# Minibinder substitutions against an actinomycete 8-oxo-dGTP diphosphatase

The target is 8-oxo-dGTP diphosphatase from Actinomycetes: MSSPIRVVGAVFVDGNRFLACRKAAGKSLAGMWEFPGGKIEEGETPKQALAREIEEELSVIATVGDKVTTTVYEYDFATIELTTFLCTIESGDLTLSDHDAIRWVSPAEAQELDWAPADIPAVKLVSSRL

The starting binder is: ETNAERFERIMEDDPTLRALYAKLRDLEEAYGALAVALREVAASDLGGPVYNRVAFAVDMAQSDVKQLRRRTQRERARLLQ

Co-folded model of the target and the binder:
Amino acid sequence: MSSPIRVVGAVFVDGNRFLACRKAAGKSLAGMWEFPGGKIEEGETPKQALAREIEEELSVIATVGDKVTTTVYEYDFATIELTTFLCTIESGDLTLSDHDAIRWVSPAEAQELDWAPADIPAVKLVSSRL
Amino acid sequence: ETNAERFERIMEDDPTLRALYAKLRDLEEAYGALAVALREVAASDLGGPVYNRVAFAVDMAQSDVKQLRRRTQRERARLLQ
């Protein structure tokens, strides 16, 4: 059993909707939807890693707030430990680099998307709270 | 003397350090080229288990190289003190 790869993801909420991002061609699980984020690097706190990844992937400055949940999921290619945080966009316009689409979805609309399996528990939790 | 000129002199006197920076650049270029090629894989192959293993490996390699670049930048700053 290999050690999980520690990953962070951003939950942006706007009213009764939250942001979903579709993984682009060239990425693992291409075409599936996820909360944007990435791997925690050595020397970073989870929140520091998430702020860095949001700026790199979406070109915005965000405030990282409270933790939503942590999920461990075992894919064929890796075991992922995903920790999600509520986030607020402070400045910048969303520009995609690793994703080819974004949608602001209500809980009902979120059920229509093909979410990456590791993200599903957070999707359910966020949807129950809106 | 600029920090860039001073660091170049440090690298002139340290062939091992110079080779490390050259290797890092080569890795960045190689994994970048692989990522581009992977984006051009036919859509019918997206989401398959072989595709996912390869794409994930490339993602992890690029992440490791970026992390290594940040570490070398911190070491450069230390050497320039």

All structures and binding effects here are computed rather than measured.

## Round 1: Q67E

The complex formed by the target and the binder bearing Q67E is likely tighter than with the starting design. Q67, on the binder's third helix, rests against target E41. Glutamate keeps that contact but puts a negative charge near both E41 and E42 of the target. That would normally be unfavorable, so the contacts don't explain the gain. This variant becomes the running best.

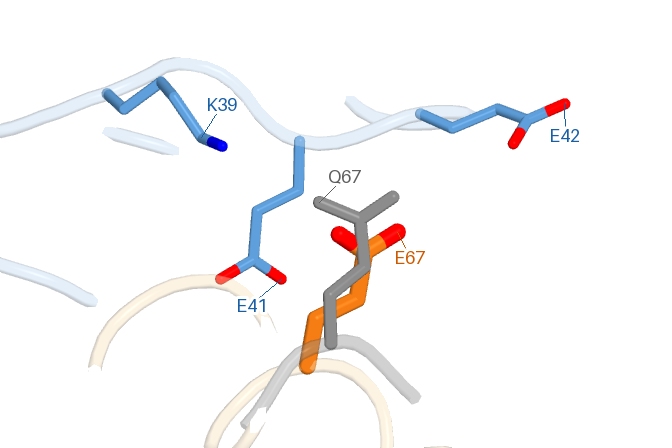
Q67E beside target K39, E41 and E42, with the old side chain in gray, the new one in orange and target residues in blue. In every panel, a dashed line is a polar contact in that particular model; the text follows the consensus of the predictions, so the two can differ.

## Round 2: L38Q/D59E/R71K

Upon L38Q/D59E/R71K, the complex is predicted to form more readily. On the binder's second helix, L38 only leans on target G26, whereas glutamine hydrogen-bonds to its backbone. On the third helix, D59 makes a salt bridge with target K27. The longer glutamate instead lies against K27 and hydrogen-bonds to both the backbone and side chain of target S28. Neither residue at binder position 71 makes a lasting contact.

Binder E67 also gains a hydrogen bond to the backbone of target E42, while binder Y51 loses some of its hold on target G26 and K27. Polar partners plausibly suit this loop's exposed backbone, but the round alone can't divide up the credit. All three substitutions carry forward.

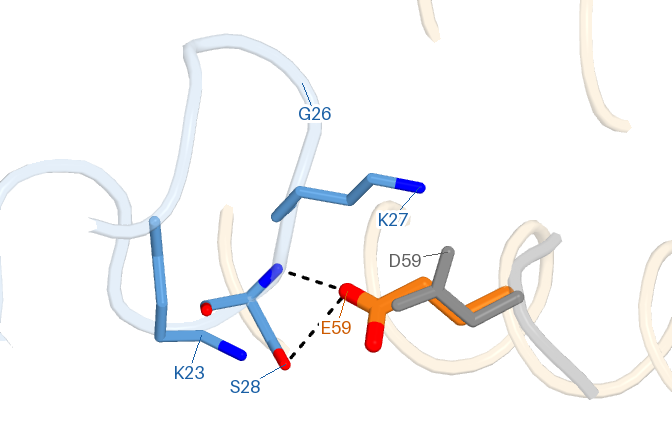
D59E with target K23, G26, K27 and S28.

## Round 3: Q38M

The model suggests that Q38M hinders recognition of the target. Methionine touches target G26 but has no amide to hydrogen-bond with its backbone. Binder R39 and Y51 pick up contacts with the same loop, apparently without making up the difference. Q38 stays.

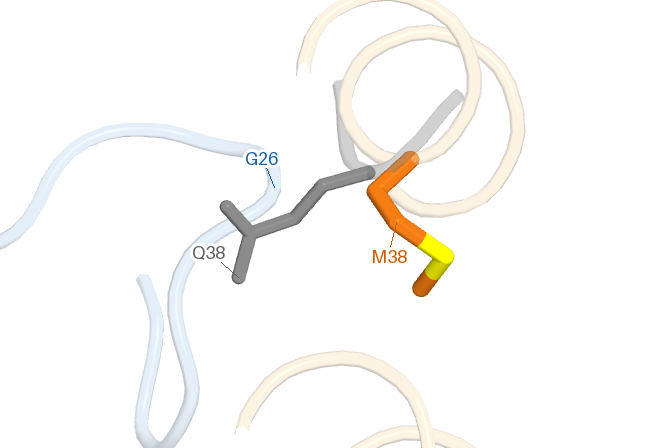
Q38M near target G26, with the old binder laid onto the new pose.

## Round 4: P49E

For P49E, the predicted verdict is neutral. P49, early in the binder's third helix, only grazes target D76. Glutamate makes fuller contact but brings two acids together, and those effects may cancel. The running best keeps proline.

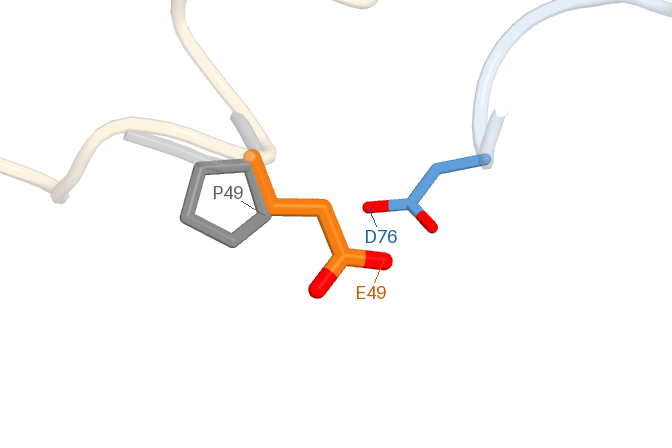
P49E next to target D76.

## Round 5: M60P

With M60P, the complex is likely far looser than with the running best. Binder M60 hardly reaches target I5 and K39, yet the variant yields no reliable bound structure. The likely culprit is the backbone: proline lacks an amide hydrogen and tends to kink a helix, and this helix carries most of the interface. M60 is retained.

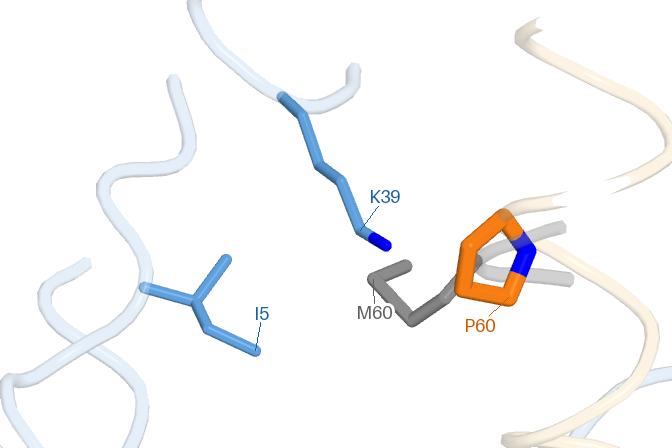
M60P with target I5 and K39.

## Round 6: Y51L/F56L/E59A

Upon Y51L/F56L/E59A, the complex is expected to form much less readily. In the running best, Y51 hydrogen-bonds to the backbone of target G26 and touches A30. Binder F56 nestles among target I5, S28, F77, A78 and I80, a mostly nonpolar patch, and binder E59 hydrogen-bonds to S28.

The substitutions remove two aromatic rings and the polar groups behind those bonds. The variant can't be placed on the target with confidence, and no single change can be blamed. None is kept.

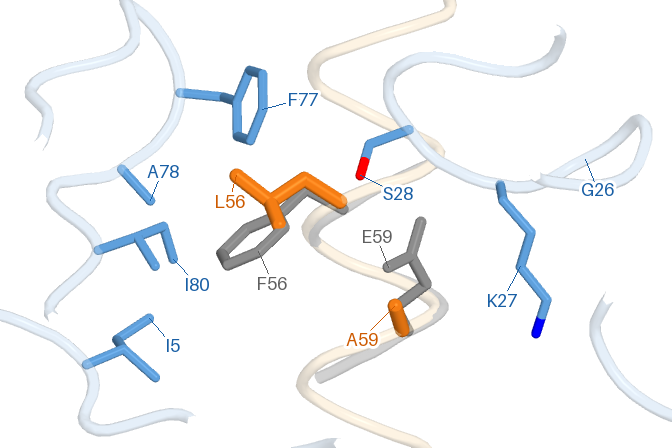
F56L and E59A with target I5, G26, K27, S28, F77, A78 and I80, the variant laid onto the earlier design's pose.

## Round 7: Q38T

The model suggests that Q38T greatly hinders recognition. Threonine only brushes target G26, and glutamine's hydrogen bond is gone, although binder R39 and Y51 add contacts nearby. Threonine is polar but short, and its branched side chain is a poor fit for helices, so polarity alone seems insufficient here. Glutamine remains.

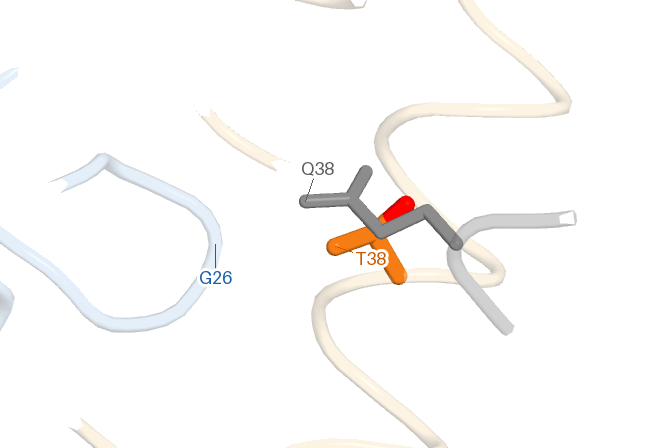
Q38T near target G26.

## Round 8: R70N

R70N comes out as a predicted loss. R70, toward the end of the binder's third helix, forms salt bridges with target E41 and E56 while lying against the like-charged target R52. Asparagine is short and neutral and keeps none of these contacts. Binder K66 picks up a salt bridge to E56, but the arginine's reach to both acids appears to be worth more. R70 stays.

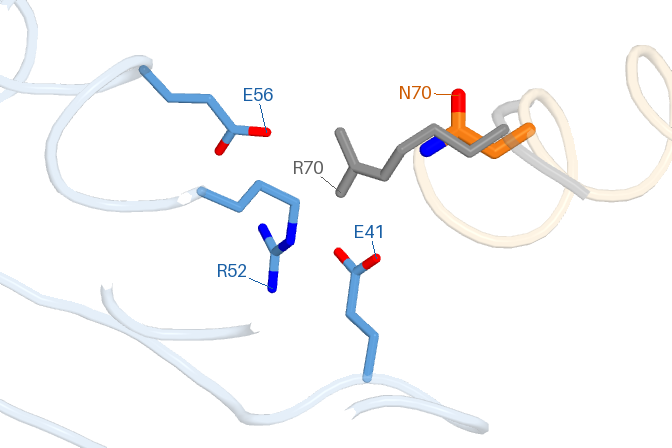
R70N with target E41, R52 and E56.

## Round 9: Q38L

The complex with the binder bearing Q38L is likely looser than with the running best. As with methionine, simple contact with target G26 replaces the hydrogen bond, and binder R39 and Y51 gain loop contacts. Because this restores the starting leucine, it isolates one part of round 2: glutamine helps in this background, and it is kept.

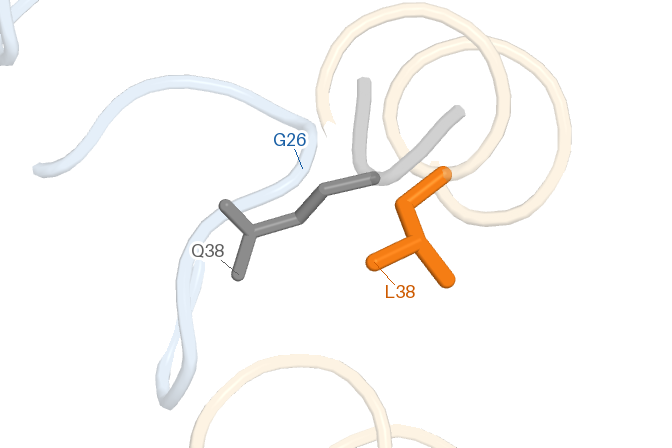
Q38L near target G26, with the old binder laid onto the new pose.

## Round 10: N52W/E59Q/M60E

Upon N52W/E59Q/M60E, the complex is predicted to form far less readily, and no trustworthy arrangement of the two chains emerges. Binder N52 hydrogen-bonds to the backbone of target L29 and touches F77, a spot where tryptophan may be too bulky. E59Q removes the charge beside target K27 and S28, and M60E adds one at a position that scarcely meets the target. Any of these could contribute, and all three are dropped.

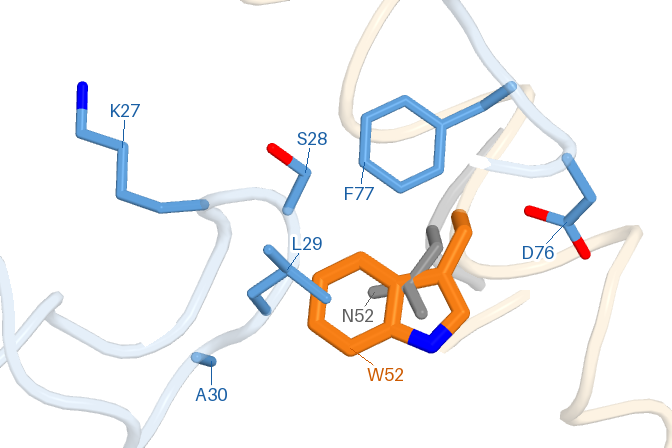
N52W with target K27, S28, L29, A30, D76 and F77, the variant laid onto the earlier design's pose.

## Round 11: T16S

The model suggests that T16S enhances recognition. Position 16 is on the binder's second helix, and neither threonine nor serine there contacts the target steadily. Further along, binder Q38 trades its hydrogen bond for close contact with target G26 and K27, and binder A42 meets target A25.

A small shift in how the helix sits might be responsible, but the contacts give no direct explanation. The result also suggests that Q38's hydrogen bond is dispensable. S16 joins the running best.

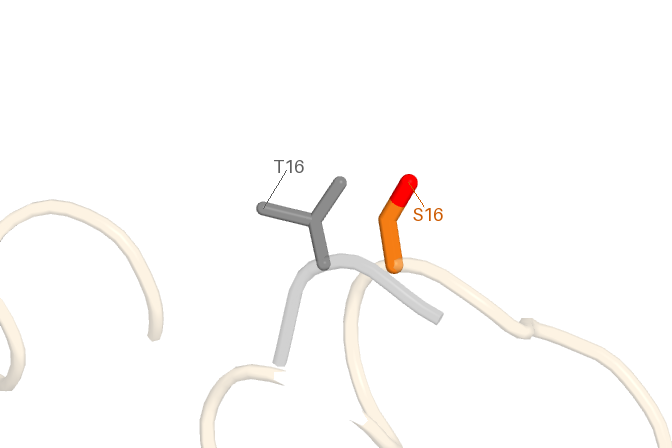
T16S, with the old binder laid onto the new pose and no target residue close enough to draw.

## Round 12: P49E

On the S16 background, the predicted verdict for P49E is a loss. Glutamate again presses against the like-charged target D76, which proline hardly touches. This time binder Q38 also reverts to its hydrogen bond, and the Q38 and A42 contacts from round 11 disappear. Losing them may be why a previously neutral substitution now costs something. P49 stays.

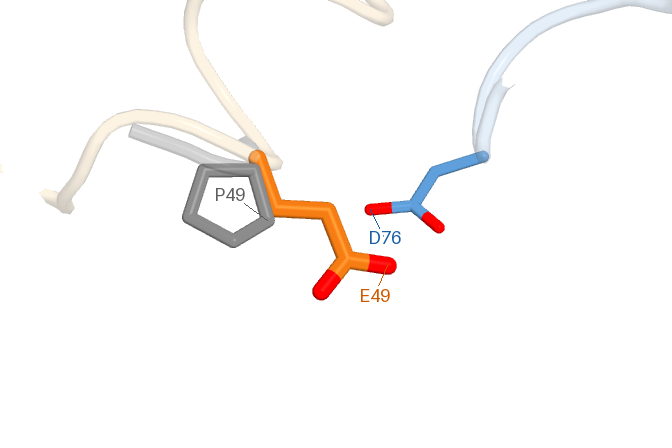
P49E beside target D76.

## Round 13: Q38L

With Q38L, the complex is likely much looser than with the running best. Glutamine now lies against both G26 and K27 of the target, while leucine reaches only G26. The salt bridge between binder K66 and target E56 goes too. Q38 has no steady hydrogen bond to lose here, so its advantage may lie in combining length, flexibility and a polar tip. It is retained.

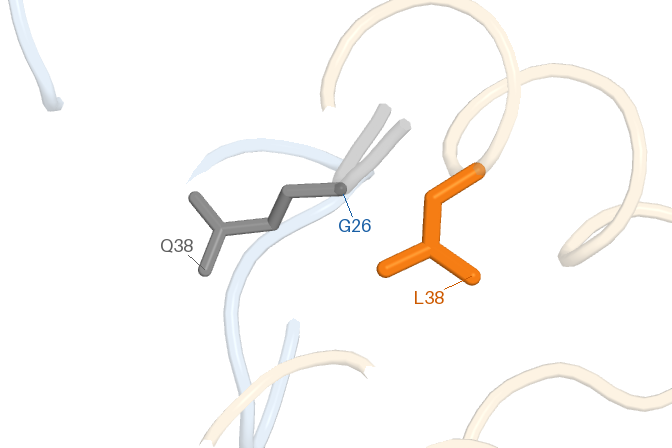
Q38L beside target G26, with the old binder laid onto the new pose.

## Round 14: E1M

Upon E1M, the complex is expected to form about as readily as before. The binder's first residue makes no persistent target contact as either glutamate or methionine. Binder Q38 loses touch with target K27 at no apparent cost, so that contact alone is unlikely to explain round 13. The substitution is not adopted.

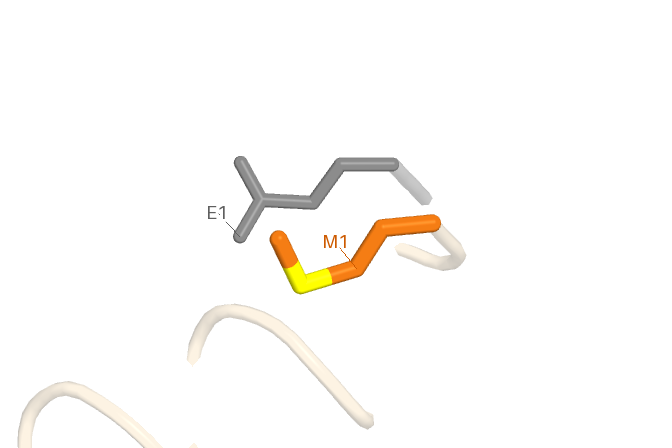
E1M, with no target residue near enough to draw.

## Round 15: A55L

The model suggests that A55L strongly hinders recognition. A55, on the binder's third helix, sits against target K27 and S28. Leucine touches G26 as well, but binder Y51 loses its hydrogen bond to the G26 backbone. Binder A42 leaves target A25, and binder Q38 swaps its K27 contact for a hydrogen bond to G26. The larger side chain probably crowds the loop and unsettles its other partners. Alanine stays.

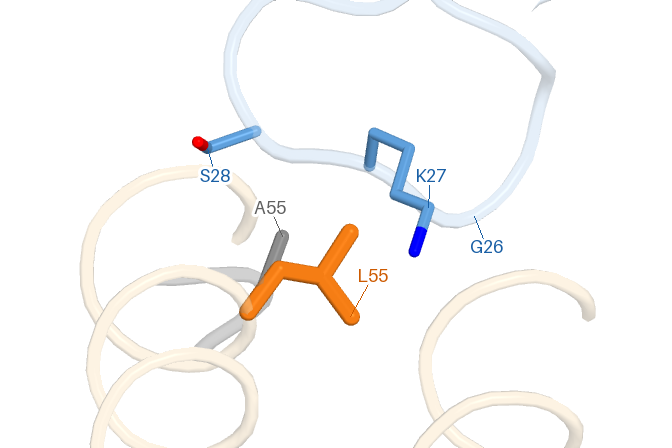
A55L against target G26, K27 and S28.

## Round 16: R69I

R69I gets a predicted verdict of neutral. Although position 69 adjoins R70 on the binder's third helix, neither arginine nor isoleucine there engages the target consistently. The contact between binder Q38 and target K27 again drops out without evident effect. The running best is unchanged.

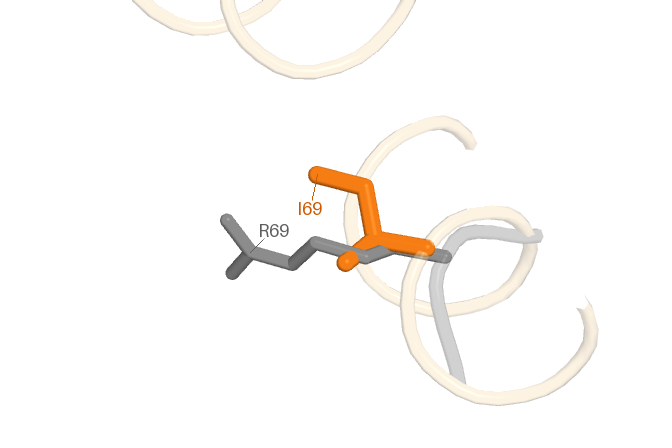
R69I, with no target residue close enough to show.

## The final design and what the predictions favor

The best design overall comes from round 11 and carries T16S/L38Q/D59E/Q67E/R71K. It is predicted to bind far better than the start, with a confidently modelled interface.

Its sequence is: ETNAERFERIMEDDPSLRALYAKLRDLEEAYGALAVAQREVAASDLGGPVYNRVAFAVEMAQSDVKELRRKTQRERARLLQ

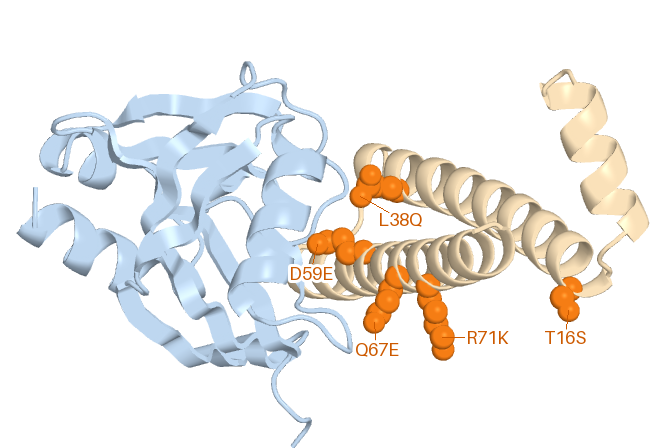
The whole final complex, target in pale blue and binder in pale orange, with side chains that differ from the start as orange spheres.

Along the target's A25 to A30 loop, the predictions favor a close fit with polar partners. Binder position 38 does best with glutamine among the residues tried, and position 55 prefers small alanine to leucine. Binder Y51, N52 and E59 supply hydrogen bonds to the loop, while the ring of binder F56 covers target I5, F77, A78 and I80. Those four were only changed in groups, so their individual importance is inferred from contacts.

Further along the helix, the predictions favor a long, positive side chain at binder position 70 to reach target E41 and E56. Binder K66 also pairs with E56, and binder D64 with target K39. E67 and S16 are favored in the binder too, though neither follows simply from its contacts.

The things to avoid in the binder are proline at 60, bulk at 55, leucine, methionine or threonine at 38, and a short, neutral residue at 70. An acid at 49, facing target D76, is predicted to be neutral at best.